# A nanobody against a Providencia Sel1 repeat protein

The starting design is a nanobody that sits against the helices and loops of a Sel1 repeat family protein from Providencia. All structures and outcomes here come from computational prediction and may not reflect real binding.

Target sequence: MIALSYPLNSIYKKYANKPSDPMAQFYLAEMYFEGKGVSKNYSRAIEWYIKSANQGYADAQLELGYLYYYGDVIKQDKDKASELFKKACLNGIEDYDELCAEWR

Starting nanobody: QVQLVESGGGSVQAGGSLRLSCAASGNINSIRVYGWFRQGPGKEREGVASIATLFAYTYYTDSVKGRFTISQDNAKNTIYLQMNSLKPEDTAMYFCAGSLLVRGLRLNADSFSYWGRGTQVTVSS

Backbone model:
Amino acid sequence: MIALSYPLNSIYKKYANKPSDPMAQFYLAEMYFEGKGVSKNYSRAIEWYIKSANQGYADAQLELGYLYYYGDVIKQDKDKASELFKKACLNGIEDYDELCAEWR
Amino acid sequence: QVQLVESGGGSVQAGGSLRLSCAASGNINSIRVYGWFRQGPGKEREGVASIATLFAYTYYTDSVKGRFTISQDNAKNTIYLQMNSLKPEDTAMYFCAGSLLVRGLRLNADSFSYWGRGTQVTVSS
Repeated sequence: MIALSYPLNSIYKKYANKPSDPMAQFYLAEMYFEGKGVSKNYSRAIEWYIKSANQGYADAQLELGYLYYYGDVIKQDKDKASELFKKACLNGIEDYDELCAEWR
Repeated sequence: QVQLVESGGGSVQAGGSLRLSCAASGNINSIRVYGWFRQGPGKEREGVASIATLFAYTYYTDSVKGRFTISQDNAKNTIYLQMNSLKPEDTAMYFCAGSLLVRGLRLNADSFSYWGRGTQVTVSS
């Protein structure tokens, strides 16, 4: 089951009506990053990740940190990645205990 | 643009061991997480184990903790699942999957964009 027939419309409708909400911004970023329901667009995905991360949303800080660390769709910046990993851990990212032990 | 090919499946007696392999090729530099999923007869697909490509952080579903180990060999672009102490309940088609998202580590299937065709594991009592 490749593109799972997932109720994307109901979840995206829920968050698309709240464009200033950091969780909604995070899910919009993932839509553009993967091309789910919209054409893939890394520039728009990164803009939404940044907005969400700037509001302290830990999952967005984690994903954006990985983007800066890999440097495949945005220019690599490992110092910025390190700061984002630290922020994600301070904001209570769940189930990443190994990362948070390393990047405190 | 990413291909995942599983191998190492087969039949084994309960209590036995198998090692699955997943050969990854194509544009794999973007893969953040590799995961193993399985689907037993008449069941929904479920997550088994995952590994983040950066720092090799791992995650396991409760039913396999202590029995299964996921690992990676970056030189061979291959992900392994070592399955020990196998039970009849482990009988399933096993799928290798790749995610562009770090949150795929938690084995949420909708986070995985690339899937192999699967390899059958059959555990007889």

Numbering is sequential along each chain, without an antibody scheme. The binder's CDR1 and CDR2 lie along the target's Tyr66, Tyr69 and Tyr70, reaching Asp72 on one side and Glu98 and Leu99 on the other. CDR3 covers a mixed aromatic and acidic surface that includes the target's Phe26, Glu30, Phe33, Glu63 and Tyr96. Every swap is in the binder, and each variant is built on the running best.

## Phe55Tyr and Leu105Ala

Phe55 in CDR2 packs against target Tyr69 and Trp103, and Leu105 in CDR3 against target Tyr96. The predicted outcome of swapping both is a loss of affinity. The variant cannot be placed confidently. Adding a hydroxyl to one hydrophobic contact or trimming the other could be responsible.

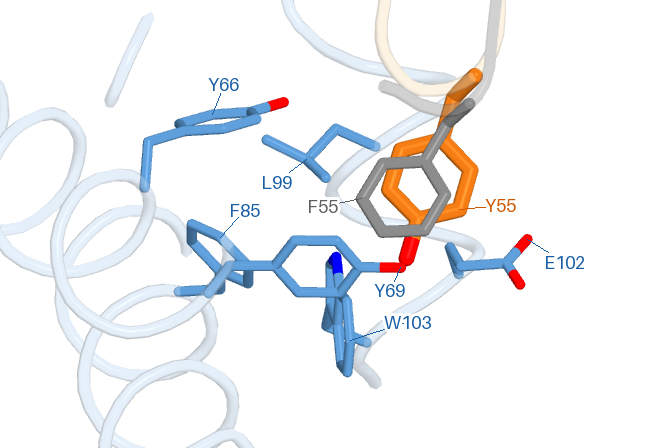
Phe55Tyr near target Tyr69 and Trp103, with the old side chain gray, the new one orange and target residues blue. Each close-up shows one of several predicted models, with close polar atoms joined by dashes; the discussion ignores those that don't recur across predictions.

## Tyr57Arg and Asp110Trp

Tyr57 in CDR2 rests on target Glu98 and Leu99, hydrogen bonding to Glu102 and the Leu99 backbone. Asp110 in CDR3 has a backbone hydrogen bond to target Lys36. Relative to the running best, modelled binding deteriorates. No reliable pose emerges, so whether the arginine reaches the nearby acids is unknown.

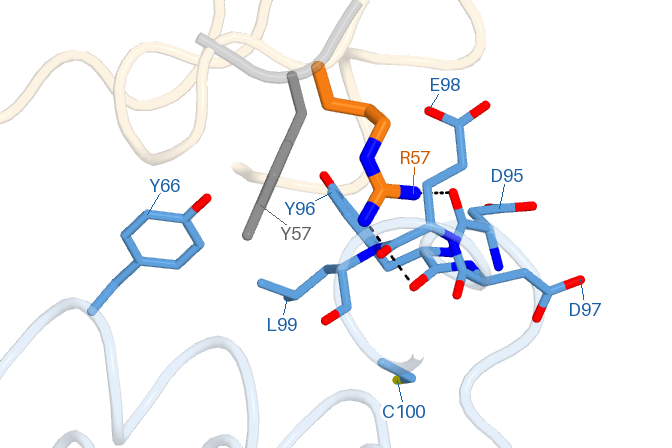
Tyr57Arg beside target Tyr96, Glu98 and Leu99.

## Leu54Ile and Leu105Phe

Leu54 in CDR2 nestles among target Tyr66, Tyr69 and Tyr70, with a backbone hydrogen bond to the last, while Leu105 leans on target Tyr96. The pair hurts predicted binding and leaves the pose uncertain. Both replacements are hydrophobic, which suggests that shape matters at one or both sites.

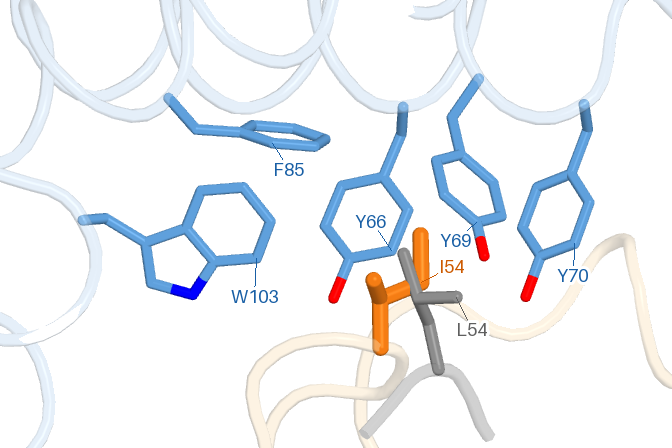
Leu54Ile among target Tyr66, Tyr69 and Tyr70.

## Arg32Thr and Arg106Phe

Arg32 in CDR1 lies on target Tyr70 and forms a salt bridge with Asp72. Arg106 in CDR3 only grazes target Glu94 and Asp95. The prediction is a large loss of affinity, with no dependable pose. Removing two positive charges that face an acidic surface is a plausible cause, though their shares cannot be separated.

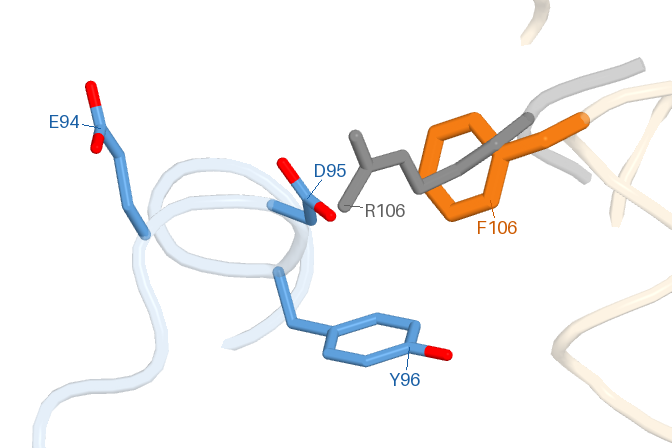
Arg106Phe near target Glu94, Asp95 and Tyr96.

## Tyr57Ser

This variant changes only Tyr57, which contacts target Glu98, Leu99 and Glu102. Computed binding improves, and the variant becomes the running best.

Ser57 packs against target Tyr96 and hydrogen bonds to Glu98. Elsewhere in the binder, Ala52 reaches target Tyr96, Asn29 meets target Tyr70, and Arg32 pairs with target Glu63. Binder Arg32 and Thr53 let go of target Tyr70, and binder Phe55 leaves target Trp103. The small side chain probably lets CDR2 settle closer to Tyr96, a seating worth more than the tyrosine's own contacts.

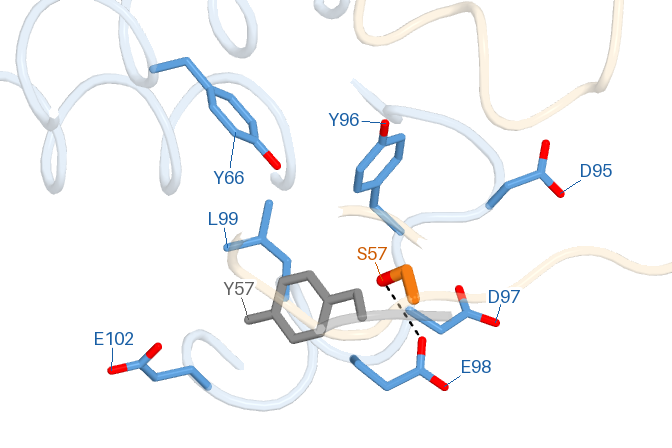
Tyr57Ser beside target Tyr96, Glu98 and Glu102.

## Thr58Arg

Thr58 in CDR2 brushes target Asp95 and Glu98. Arginine here neither helps nor hurts predicted binding appreciably, so threonine stays. Arg58 only skims target Glu98 and forms no salt bridge. Being near an acid is apparently not enough to make a positive charge useful.

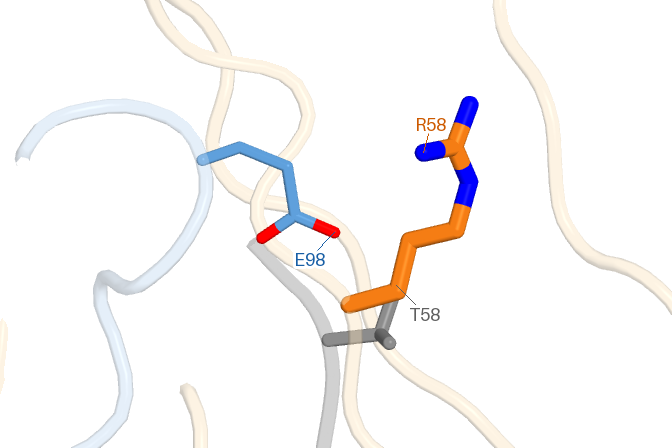
Thr58Arg near target Glu98.

## Ala56Gly and Val102Ala

Ala56 in CDR2 hardly meets target Glu98. Val102 in CDR3 presses on target Leu62, Glu63 and Tyr66, and its backbone hydrogen bonds to target Tyr96. The predicted outcome is a gain of affinity, and both swaps are carried forward.

Gly56 remains peripheral. Ala102 still packs on target Leu62 and Tyr66, and its backbone now bonds to both Glu63 and Tyr96. Binder Arg32 switches from target Glu63 to Asp72, binder Phe55 gains target Glu98, and binder Tyr59 gains target Asp95. Binder Asn29 and Leu54 lose target Tyr70. Alanine may let the CDR3 backbone approach more closely, but glycine's flexibility could also contribute.

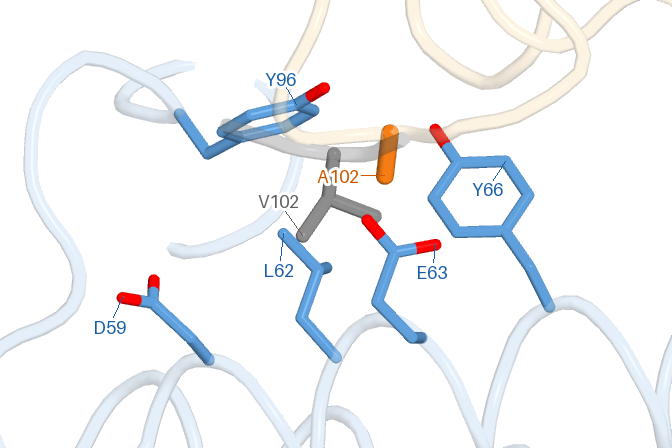
Val102Ala among target Leu62, Glu63, Tyr66 and Tyr96.

## Leu54Val and Leu101Ala

Leu54 now sits against target Tyr66, Tyr69 and Phe85. Leu101 in CDR3 covers target Glu30, Phe33, Glu34 and Glu63. Against the running best, expected binding deteriorates.

Val54 keeps target Tyr66 and Tyr69 but trades Phe85 for Tyr70, and Ala101 scarcely reaches the glutamates and loses Phe33. Binder Arg32 also moves from target Asp72 back to Glu63. Both shorter side chains probably bury less surface, with the more obvious gap at binder position 101.

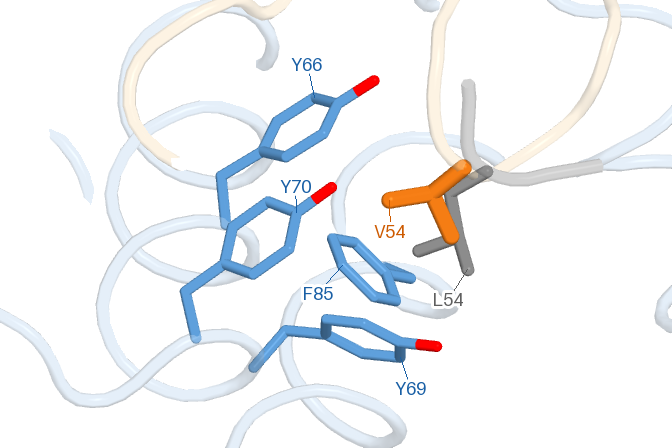
Leu54Val near target Tyr66, Tyr69, Tyr70 and Phe85.

## Arg103Leu and Arg106Asn

In CDR3, Arg103 lies on target Phe26, forms a salt bridge with Glu30 and bonds to Glu63 through its backbone. Arg106 now pairs with target Asp95. Replacing the two hurts modelled binding.

Leu103 retains the Phe26 contact and the backbone bond, and touches target Asp59, while Asn106 finds no lasting partner. Both salt bridges are gone, which likely explains the decline. Leucine can imitate arginine's hydrocarbon stem but not its charge.

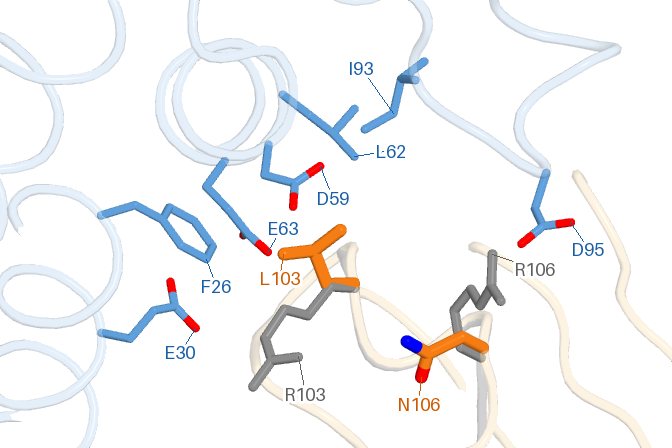
Arg103Leu and Arg106Asn with target Phe26, Glu30, Asp59 and Asp95.

## Ala102Trp and Ser113Lys

Ala102 is tucked against target Leu62 and Tyr66, bonding by its backbone to Glu63 and Tyr96. Ser113 in CDR3 is at the fringe, by target Glu34. The predicted result is a steep loss of affinity, and the variant has no trustworthy pose. Tryptophan is probably too large for a site that suits alanine, although the lysine is not tested separately.

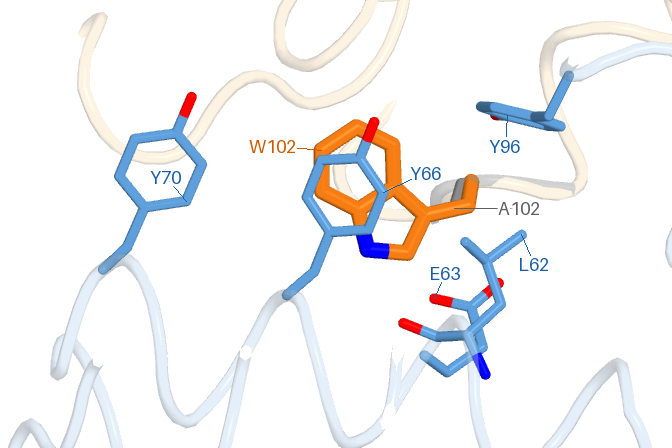
Ala102Trp, laid onto the earlier design's pose, among target Leu62, Glu63, Tyr66 and Tyr96.

## Ser57Arg and Leu101Phe

Ser57 contacts target Tyr96 and Glu98, and Leu101 spans target Glu30, Phe33, Glu34 and Glu63. Computed binding deteriorates sharply relative to the running best.

Phe101 keeps the leucine's partners. Arg57, however, gives up the serine's contacts and rests on target Leu99, while binder Ala52 loses target Tyr96 and binder Phe55 returns to target Trp103. This partly reverses the shift seen with Tyr57Ser and points toward bulk at position 57, without clearing the phenylalanine.

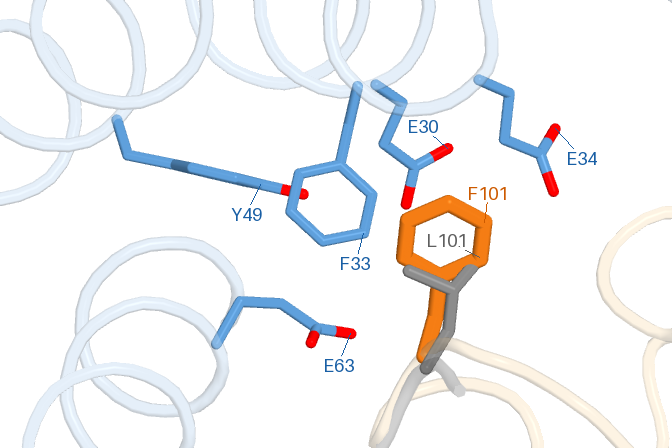
Leu101Phe against target Glu30, Phe33, Glu34 and Glu63.

## Asp110Pro

Asp110 by now makes only glancing contact with target Lys36. Proline leaves predicted binding about where it was, and the running best stands. Pro110 is just as marginal a contact, suggesting that the aspartate's charge contributes little.

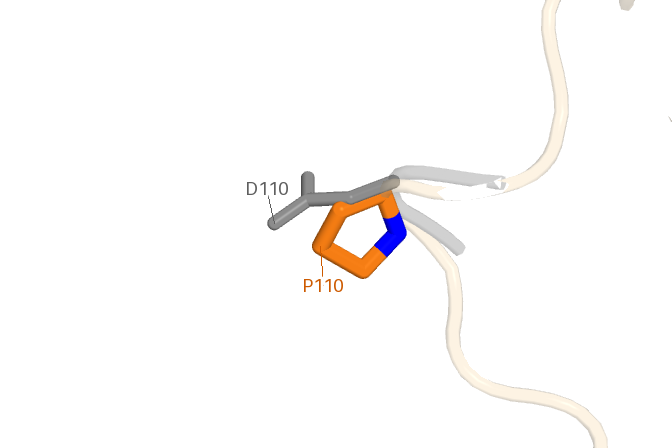
Asp110Pro, with no target residue close enough to be drawn.

## Arg32His and Phe55Ile

Arg32 lies along target Tyr66 and Tyr70 and pairs with Asp72. Phe55 rests on target Glu98 and Leu99. A large loss of affinity is predicted, and the binder's placement becomes uncertain. Histidine is shorter than arginine and mostly uncharged, so it may fail to hold the salt bridge. That fits the earlier threonine variant, but both carry a second swap.

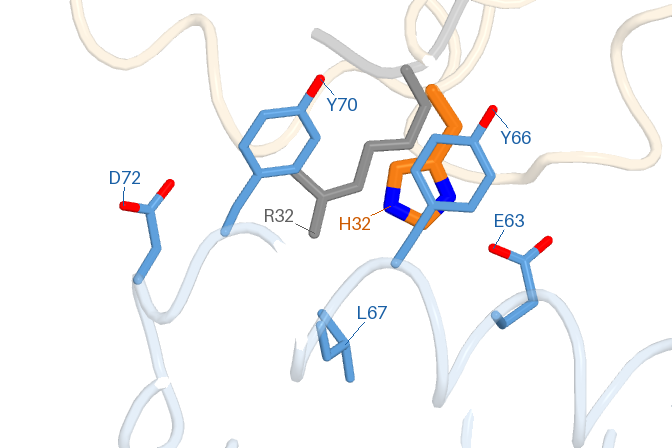
Arg32His near target Tyr66, Tyr70 and Asp72.

## Ser57Arg and Ala102His

Ser57 sits by target Tyr96 and Glu98, and Ala102 packs on target Leu62 and Tyr66 with backbone bonds to Glu63 and Tyr96. Modelled binding falls far below that of the running best.

Arg57 looks well connected: it forms a salt bridge with target Glu98, packs on Asp95 and Tyr96, and bonds to the Asp95 backbone. His102 touches target Asp59 and Leu62 but loses Tyr66 and the backbone bonds. Crowding at either position could be the cause, and the new salt bridge evidently does not compensate.

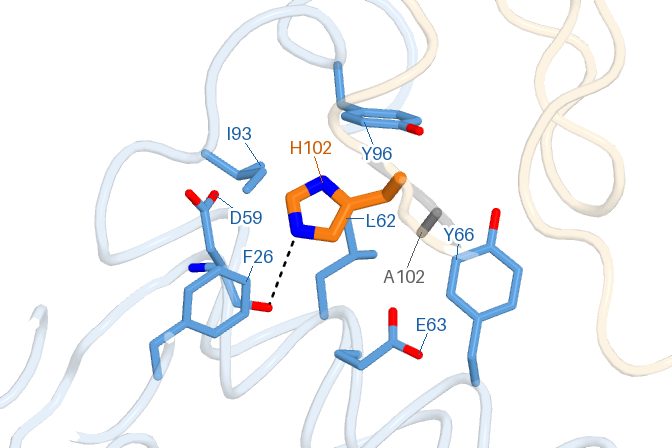
Ala102His among target Asp59, Leu62, Glu63, Tyr66 and Tyr96.

## Thr53Leu and Phe55Leu

In CDR2, Thr53 again hydrogen bonds to target Tyr70, and Phe55 packs on target Glu98 and Leu99. The two leucines make little difference to expected binding and are not kept.

Leu53 has no stable contact, while Leu55 lies on target Leu99 and Glu102. Binder Leu54 also gains target Leu99, and binder Asp110 gains target Leu4. The threonine's hydrogen bond seems dispensable, unless the new packing offsets its loss.

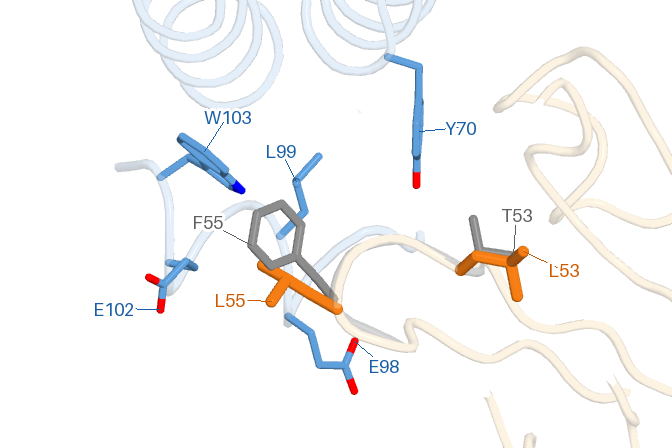
Thr53Leu and Phe55Leu with target Tyr70, Leu99 and Glu102.

## Thr53Pro and Asp110Pro

Thr53 bonds to target Tyr70, and Asp110 is barely within reach of target Lys36. The predicted outcome is a gain of affinity, making this the running best.

Pro53 has no persistent contact and Pro110 stays marginal. Binder Phe55 moves off target Glu98 and onto Tyr66 and Tyr96, binder Asn29 regains target Tyr70, and binder Tyr59 leaves target Asp95. Since Asp110Pro alone changes little, the gain probably comes from Pro53 or from the combination. Proline may shape CDR2 so that Phe55 sits better among the aromatic rings.

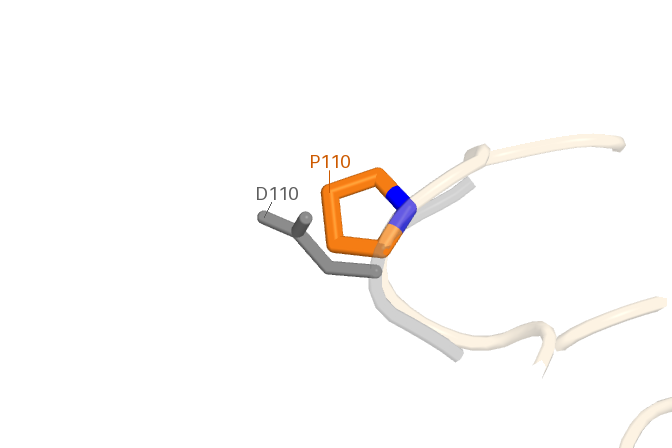
Asp110Pro, shown without target residues because none lies close enough.

## The design with Thr53Pro, Ala56Gly, Tyr57Ser, Val102Ala and Asp110Pro

That last variant is the best overall. It is predicted to bind far better than the start, with a confidently modelled interface.

Final sequence: QVQLVESGGGSVQAGGSLRLSCAASGNINSIRVYGWFRQGPGKEREGVASIAPLFGSTYYTDSVKGRFTISQDNAKNTIYLQMNSLKPEDTAMYFCAGSLLARGLRLNAPSFSYWGRGTQVTVSS

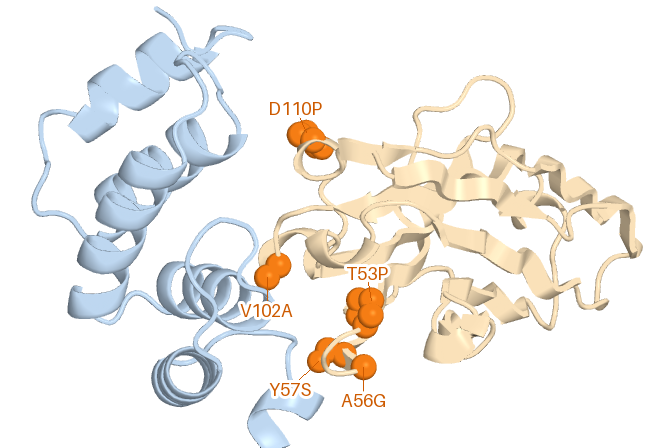
The final complex, with the target pale blue, the binder pale orange and the side chains that differ from the start as orange spheres.

## What this target wants

The predictions favor hydrophobic side chains on the target's aromatic patches. Binder Leu54 and Phe55 together cover target Tyr66, Tyr69, Phe85, Tyr96 and Leu99. Binder Leu101 covers target Phe33 and the neighbouring glutamates, and binder Leu105 lies on target Asp95 and Tyr96.

They also favor arginines that actually reach an acid: binder Arg32 to target Asp72, binder Arg103 to target Glu30, and binder Arg106 to target Glu94 and Asp95.

Where the loops approach closely, small residues are preferred: serine at binder position 57, and alanine at 102, whose backbone bonds to target Glu63 and Tyr96. Proline at binder position 53 appears to help indirectly, while positions 58 and 110 show little response to the single swaps tried.

The changes to avoid are bulk at binder positions 57 and 102, removal of the salt-bridging arginines, and trimming of the packing leucines. Most of this evidence comes from paired swaps, and only the benefit of Tyr57Ser is predicted in isolation.